Reading nanobody mutants against a sulfur transferase

The target, a TIGR01244 family sulfur transferase from Marinomonas (possibly one domain of it): MLRKIITDNYSVSEQISLDDVDTLAKSGVTLIICNRPDGEEEGQLPFADIAAYAKEKDIRAEHIPFVGGQMAESDVEAFKAAIQNAKNIHAYCRTGNRSGQIWQAAQ

The starting nanobody: QVQLQESGGGLVQPGGSLRLSCAASGDKIKIKLGGWYRQSPGKQRELVATIARRGSLPHVYSVKGRFTISRENAKNAWYLQMNSLKPEDTGVYYCHAVISKNSASWGQGTQVTVSS

Folding the sequences together gives this model.
């Protein structure tokens, strides 16, 4: 996982694995947000698998998917709601770019 | 690289039971998460249940305690016990595995039909 720290409270990366969920848990992440639609790539790990595994680590998981270049105001509002009162948040998509963009849009 | 085979689907009356089986084959497989998804006609696949490797943590979603998942590590197999079946449980049931190398594998699906 190529984790990029955006703030003390927010980091982004490319598509994560279950091993990456373990790493995020050890670093104190309490919320994972996926900005990637399911089925973008053959063999892609579905969000539901990440969420199920995150739940075993007491990490909340939210799916706020959008296609690159097609971020809607409703996506930003869902993201704002998801990060409210959350600490140590990690978001991912295919490359991390969408997850960085939605963070900026929510500030 | 991992082959998944479902079995145990079929036609059953409302209130009946079925037990789905998933068997994984392949050398040196380490299944980190096993599970079941289902797809009702005209809908997207939804997660039904998961069980971790040596899984002390079975989870069942969206079926109000009617389904139970279990695992037999010696056979690389896991099972979905479906009780009190309802017409809305009708769909294709896919076994699903996440292996330690970050890939997801799917079975071909087994039809479950709940109809009077």
């Amino acid at each position: 996982m190529l984790r990029k720290i955006i703030t003390d409270n927010y980091s982004v990366s490319e598509q994560i694995s279950l091993d990456d969920v373990d790493t995020l848990a050890k670093s104190g992440v309490t919320l994972i947000i996926c900005n990637r639609p399911d089925g973008e790539e053959e063999g892609q790990l579905p969000f539901a698998d990440i969420a199920a595994y995150a739940k075993e680590k007491d990490i909340r998981a939210e799916h706020i998917p959008f296609v690159g270049g097609q971020m809607a105001e409703s996506d930003v509002e869902a993201f704002k709601a998801a990060i409210q009162n959350a600490k140590n948040i990690h978001a991912y998509c295919r490359t991390g770019n969408r997850s960085g963009q939605i963070w900026q849009a929510a500030q | 690289q991992v082959q998944l085979q479902e079995s145990g689907g079929g036609l059953v009356q409302p209130g009946g039971s079925l037990r789905l089986s998933c068997a994984a084959s392949g050398d040196k497989i380490k299944i980190k998460l096993g599970g079941w998804y289902r797809q009702s006609p005209g809908k997207q696949r939804e997660l039904v249940a998961t069980i971790a490797r040596r899984g002390s943590l079975p989870h069942v979603y969206s079926v109000k305690g009617r389904f139970t998942i279990s695992r037999e590590n010696a056979k690389n197999a896991w099972y979905l016990q479906m009780n009190s079946l309802k017409p809305e449980d009708t769909g294709v049931y896919y076994c699903h595995a996440v292996i330690s190398k970050n890939s997801a594998s799917w079975g071909q699906g087994t039809q479950v039909t709940v109809s009077s």

The target site spans the helical residues Leu18, Asp19, Asp20, Asp22, Ala48, Asp49, Ala52, Tyr53 and Glu56, and the loop residues Gln15, Ser17 and Gly43 to Pro46. All structures and outcomes here are computed, and none is measured. Numbering is sequential along each chain, without an antibody scheme. Replacements are always in the binder, and each mutant is compared with the working design, the best so far.

1. With alanine 52 to methionine and asparagine 102 to arginine, does the binder become less sticky? No, it is predicted to be stickier, and becomes the working design. The start has no reliable pose. Now Met52 in CDR2 rests on target Tyr53, while Arg102 in CDR3 forms salt bridges with target Glu14 and Asp20, hydrogen-bonds to Gln15's backbone and lies against Ser17. A positive charge plausibly suits this acidic patch.

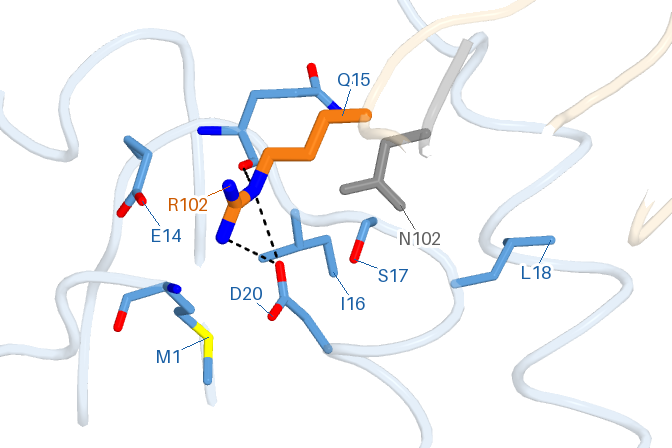
Asparagine 102 to arginine near target Glu14, Gln15, Ser17 and Asp20, with the old side chain gray, the new orange and the target blue. These views use one predicted model apiece and draw its polar contacts as dashes; a bond that most other predictions lack is treated as absent in the text.

2. Do lysine 32 to arginine and leucine 57 to serine do anything to binding? Yes, they strengthen predicted binding, and both stay. The contacts don't show why. In CDR1, Arg32 keeps lysine's contacts with target Leu18 and Asp19 but lacks its bridge to Asp22. Position 57 gives up a faint touch on target Glu56, and binder His59 loses its hydrogen bond there.

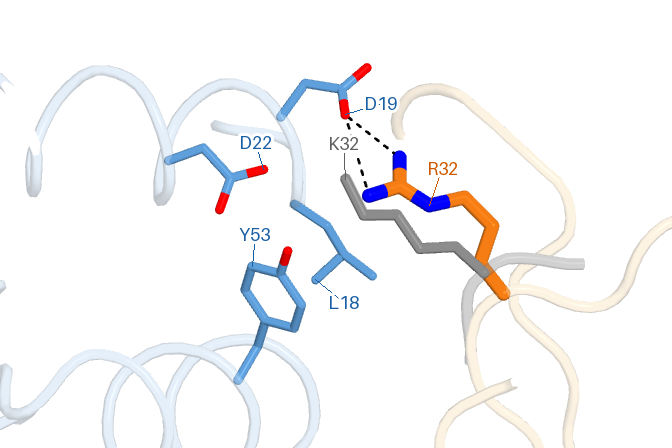
Lysine 32 to arginine near target Leu18, Asp19 and Asp22.

3. Would you keep proline 58 to isoleucine with histidine 96 to leucine? Drop them; modelled binding suffers. Leucine cannot make His96's hydrogen bond to target Asp49, which may matter. The pose shifts, putting Leu96 on target Pro46 and Ile58 on target Ala51 and Lys55. Binder Arg32 swaps target Asp19 for Asp49, and binder Tyr37 leaves target Pro46 and Asp49 for Asp38.

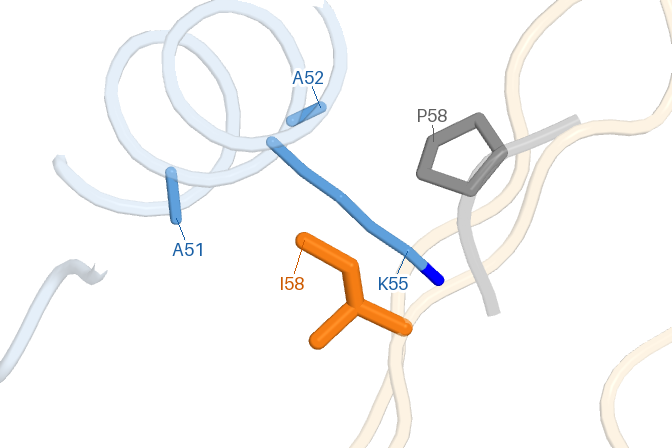
Proline 58 to isoleucine near target Ala51 and Lys55, with the old binder laid onto the new pose.

4. Do leucine 33 to tyrosine and proline 58 to valine make the binder less sticky? Yes, far less in the prediction, so neither stays. Leu33 lay against target Asp49 and Pro58 grazed target Glu56, but the mutant finds no dependable pose. Added bulk or a less rigid CDR2 could be responsible.

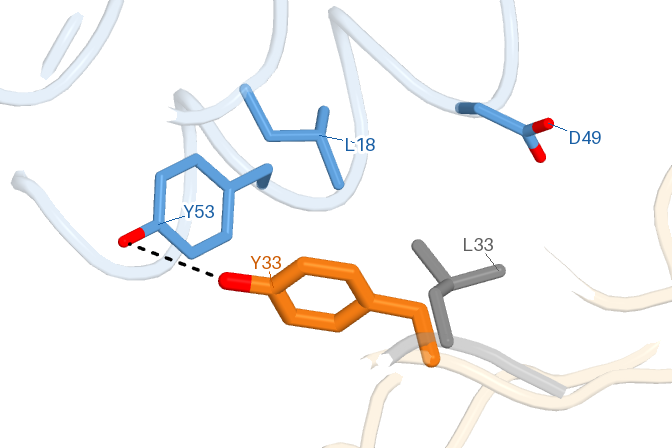
Leucine 33 to tyrosine near target Leu18, Asp49 and Tyr53.

5. Do proline 58 to arginine and valine 98 to phenylalanine affect binding at all? Yes, they greatly weaken computed binding and are discarded. No trustworthy pose emerges. A ring may not fit where Val98 meets target Leu18, though losing the proline could also contribute.

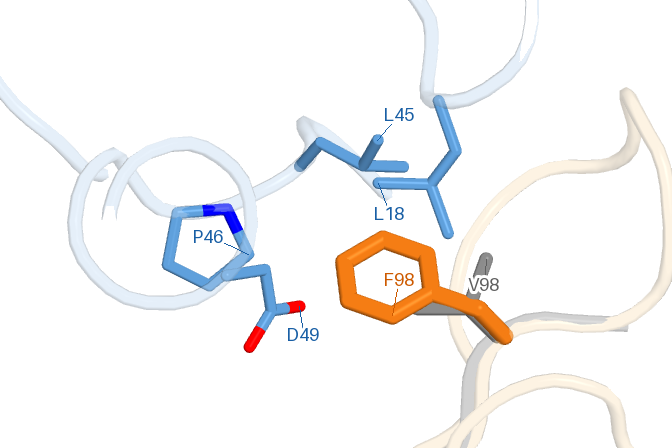
Valine 98 to phenylalanine near target Leu18 and Leu45, laid onto the earlier design's pose.

6. Would you keep or drop glycine 34 to serine with alanine 104 to valine? Keep them; predicted binding improves. Position 34 makes no lasting contact either way. Position 104 trades a backbone hydrogen bond with target Gly43 for packing on Leu45, a plausible nonpolar match. Binder His59 also regains target Glu56.

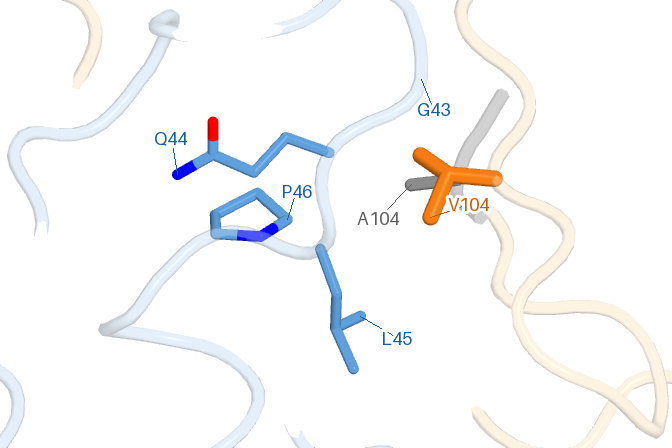
Alanine 104 to valine near target Gly43 and Leu45.

7. With arginine 32 to leucine and methionine 52 to phenylalanine, is the binder less sticky? Yes, it is expected to be much less so, and is dropped. In the working design Arg32 now bridges both target Asp19 and Asp22, whereas leucine bridges neither and only brushes Leu18. Phe52 covers target Ala52, Tyr53 and Glu56 as methionine does. The lost charge seems the likelier cause, although binder Lys101 picks up Asp19.

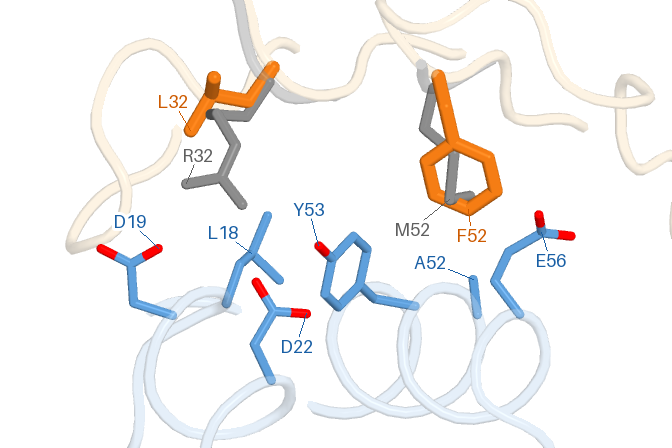
Arginine 32 to leucine and methionine 52 to phenylalanine near target Asp19, Asp22 and Tyr53.

8. Do methionine 52 to tryptophan and valine 98 to alanine change binding? Yes, modelled binding weakens sharply, so both go. Trp52 keeps methionine's partners and adds a hydrogen bond to target Glu56. Ala98, however, scarcely reaches target Leu18 and Leu45, where valine sat, probably leaving a hydrophobic gap.

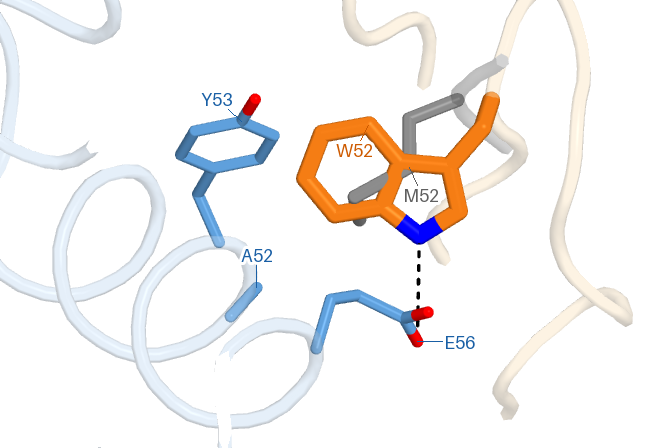
Methionine 52 to tryptophan near target Ala52, Tyr53 and Glu56.

9. Are valine 98 to tryptophan and serine 100 to tyrosine worth keeping? Drop them; predicted binding suffers badly. Trp98 retains target Leu18 and Leu45 and adds Ser17, while position 100 holds no stable contact before or after. The contacts leave this unexplained, though crowding is possible.

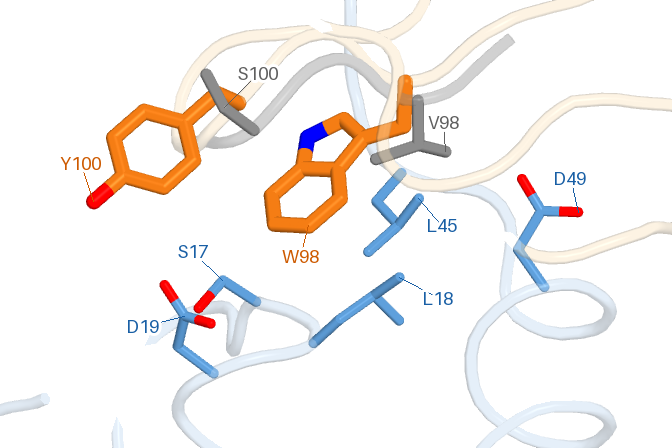
Valine 98 to tryptophan and serine 100 to tyrosine near target Ser17, Leu18 and Leu45.

10. Does the binder lose stickiness with arginine 32 to leucine and serine 34 to valine? Yes, a great deal by prediction, so neither stays. Leu32 sits on target Leu18 but forfeits the bridges to Asp19 and Asp22, and Val34, like serine, has no regular partner. Packing alone appears insufficient at 32.

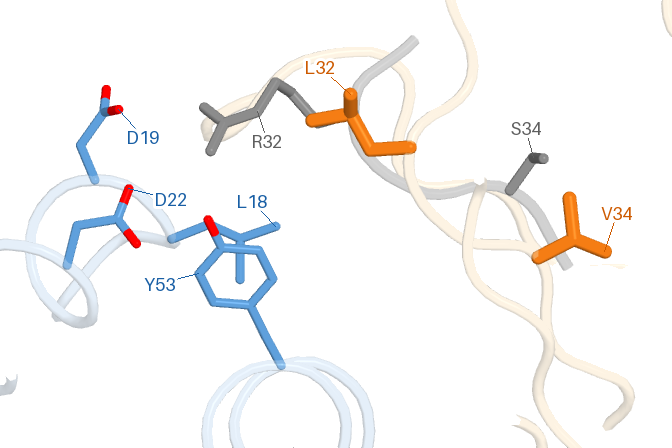
Arginine 32 to leucine and serine 34 to valine near target Leu18, Asp19 and Asp22.

11. Do leucine 33 to valine and arginine 102 to threonine matter to binding? Yes, computed binding is far weaker, and both are rejected. The shorter Val33 only skims target Asp49 and Leu18. Thr102 meets target Ser17 and Leu45's backbone, which probably cannot make up for arginine's links to Glu14, Asp20 and Gln15.

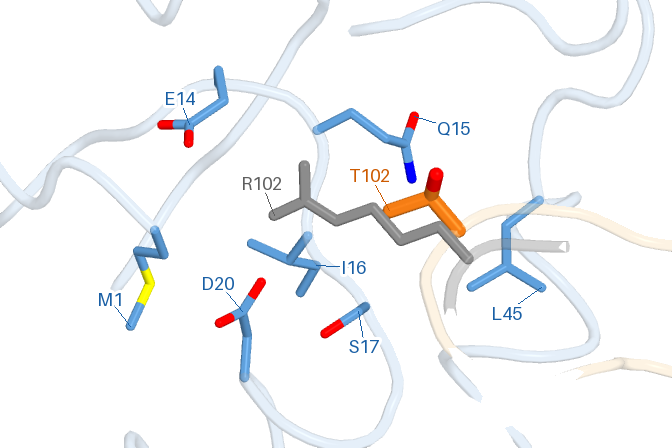
Arginine 102 to threonine near target Glu14, Ser17, Asp20 and Leu45.

12. Would you keep lysine 101 to aspartate with valine 104 to threonine? Keep them; modelled binding improves. Lys101 had no steady partner, but Asp101 hydrogen-bonds to target Ser17 and the backbones of Leu18 and Asp19. These bonds seem to outweigh Asp19's nearby negative charge. Thr104 preserves the packing on target Leu45 and adds a hydrogen bond to Gly43's backbone. Elsewhere, binder Val98 gains target Asp49 and binder His59 leaves target Glu56.

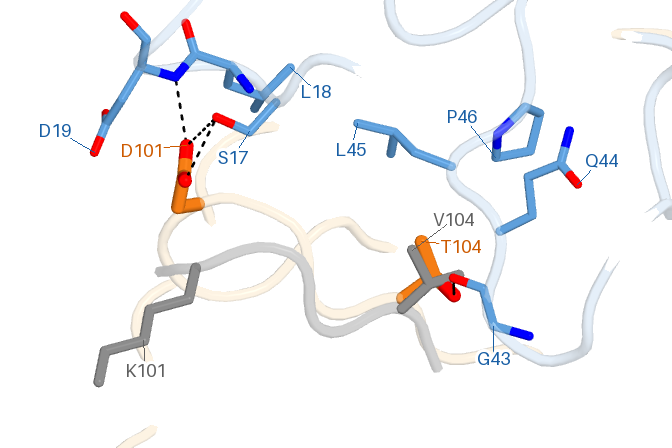
Lysine 101 to aspartate and valine 104 to threonine near target Ser17, Asp19, Gly43 and Leu45.

13. With arginine 53 to lysine and glycine 55 to lysine, does the binder become less sticky? No, it is predicted to be about equally sticky, and the working design stands. Neither CDR2 position engages the target before or after, which may explain the tolerance.

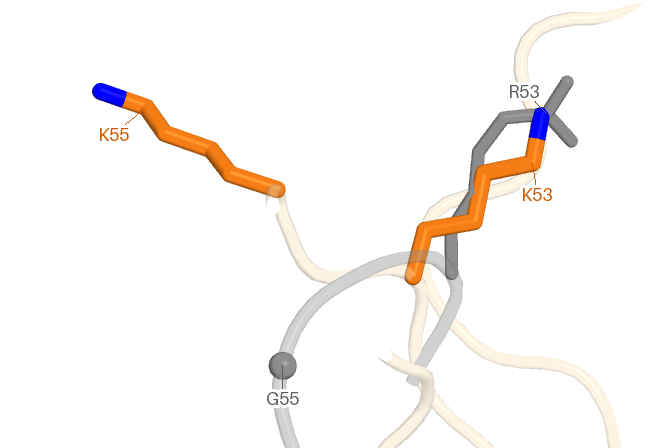
Arginine 53 to lysine and glycine 55 to lysine, with no target residue close enough to draw.

14. Do leucine 33 to tyrosine and serine 56 to tyrosine do anything to binding? Yes, they severely weaken predicted binding and are dropped. Tyr33 adds a hydrogen bond to target Asp49 and packing on Ala52, and Tyr56 leans on target Glu56, which serine only grazed. Yet binder Arg32 comes off target Leu18 and binder Met52 off target Ala52, suggesting that the rings displace their neighbours.

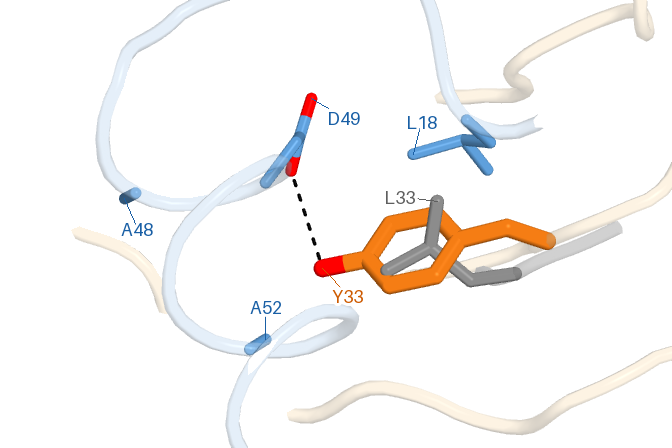
Leucine 33 to tyrosine near target Leu18, Asp49 and Ala52.

15. Would you keep or drop glycine 55 to lysine with serine 56 to proline? Either way; computed binding hardly shifts, so the working design remains. A faint touch on target Glu56 simply passes from binder position 56 to 55.

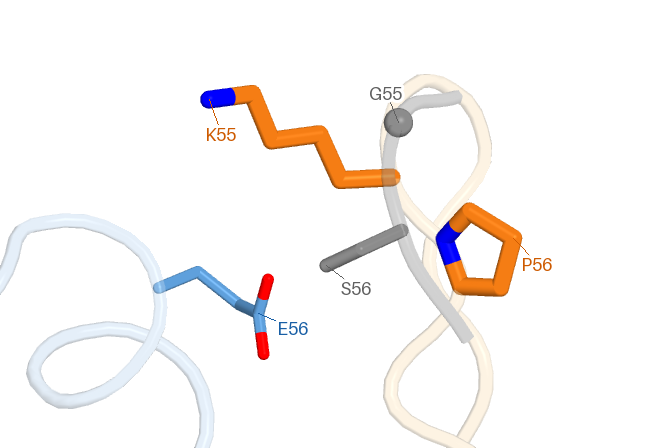
Glycine 55 to lysine and serine 56 to proline near target Glu56.

16. Do serine 56 to asparagine and valine 98 to alanine reduce stickiness? Yes, greatly in the model, so both go. Asn56 gains a hydrogen bond to target Glu56, but Ala98 nearly loses target Leu18, Leu45 and Asp49. Again, alanine looks too small.

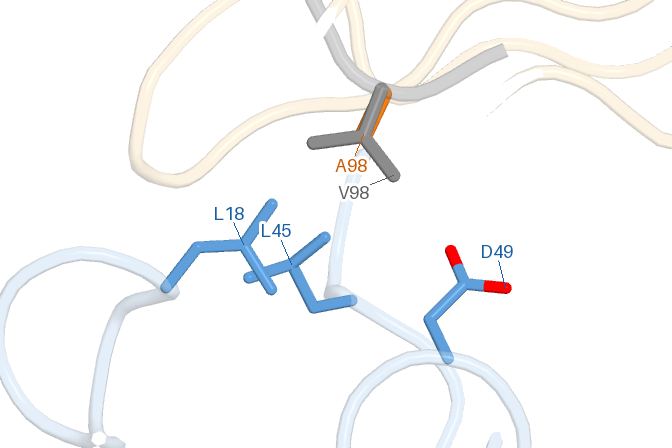
Valine 98 to alanine near target Leu18, Leu45 and Asp49.

17. Is binding affected by serine 56 to tyrosine with aspartate 101 to leucine? Yes, it is predicted to weaken steeply, and neither stays. Tyr56 finds no lasting partner. Leu101 loses aspartate's hydrogen bonds to target Ser17, Leu18 and Asp19, the likely cost, and binder Arg32 releases target Asp22 and Tyr53.

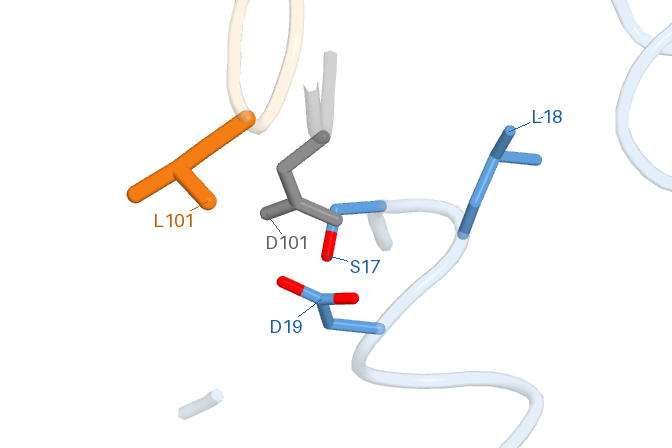
Aspartate 101 to leucine near target Ser17, Leu18 and Asp19.

18. Would you keep arginine 32 to lysine with proline 58 to tyrosine? Drop them; expected binding suffers heavily. Lys32 holds target Leu18 and Asp19 but misses Asp22 and arginine's hydrogen bond to Tyr53, perhaps because it has fewer donor groups. Position 58 moves from target Glu56 to Lys55, while binder Met52 and Asp101 each lose a contact.

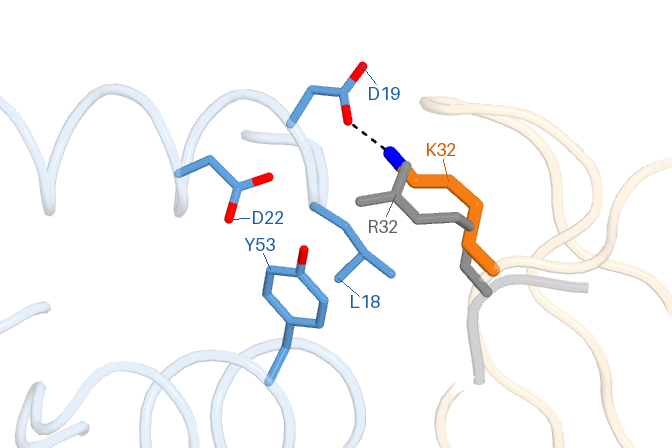
Arginine 32 to lysine near target Asp19, Asp22 and Tyr53.

19. With arginine 32 to lysine and aspartate 101 to glycine, is the binder less sticky? Yes, by prediction, and the mutant is dropped. Lys32 again misses target Asp22 and Tyr53, and Gly101 makes none of aspartate's hydrogen bonds. Binder Arg102 gains target Glu14 and Gln15, apparently too little to compensate.

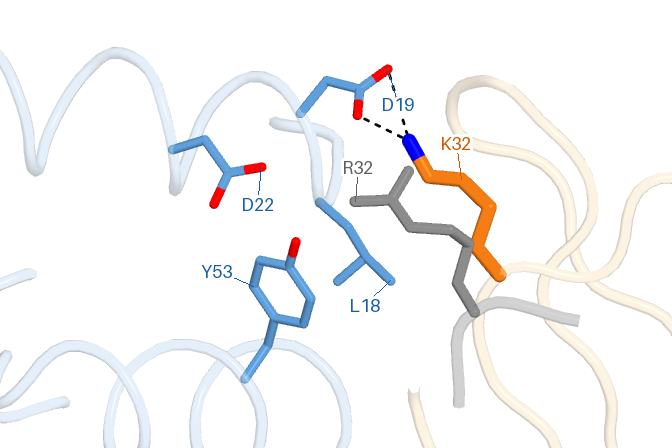
Arginine 32 to lysine near target Leu18, Asp19, Asp22 and Tyr53.

The best design is mutant 12, which also carries the replacements of mutants 1, 2 and 6. It has a confidently modelled interface and is predicted to bind far better than the start.

Its sequence: QVQLQESGGGLVQPGGSLRLSCAASGDKIKIRLSGWYRQSPGKQRELVATIMRRGSSPHVYSVKGRFTISRENAKNAWYLQMNSLKPEDTGVYYCHAVISDRSTSWGQGTQVTVSS

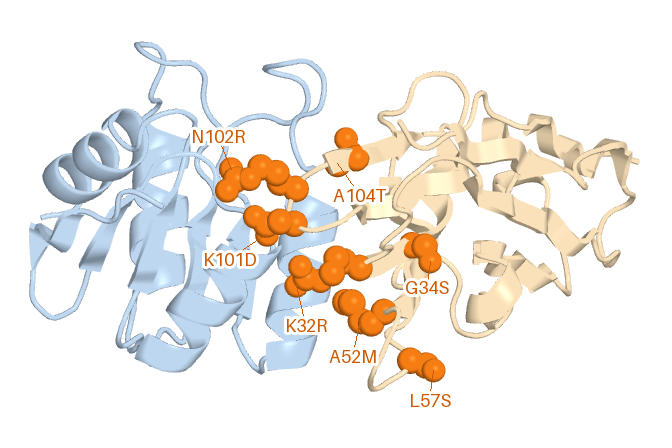
The final complex, with the target pale blue, the binder pale orange and side chains that differ from the start as orange spheres.

Because replacements come in pairs, each position's role is an inference. The predictions favor arginine at binder position 32 for target Asp19, Asp22 and Tyr53, and at 102 for target Asp20 and Ser17. They favor a small hydrogen-bond acceptor, aspartate, at 101 for target Ser17 to Asp19, and threonine at 104 for target Gly43 and Leu45.

Moderate nonpolar side chains suit the packing positions: binder Val98 on target Leu18 and Leu45, binder Leu33 on target Asp49, and binder Met52 on target Ala52, Tyr53 and Glu56. Binder His96 and Tyr37 hydrogen-bond to target Asp49, while the framework's Leu47 and Trp106 cover target Ala48 and Pro46 respectively.

Binder positions 53 and 55 tolerate lysine. The predictions discourage aromatic rings at 33, 52, 56 and 98, shrinking 33 or 98, replacing Pro58 or His96, and removing the charges at 32, 101 and 102.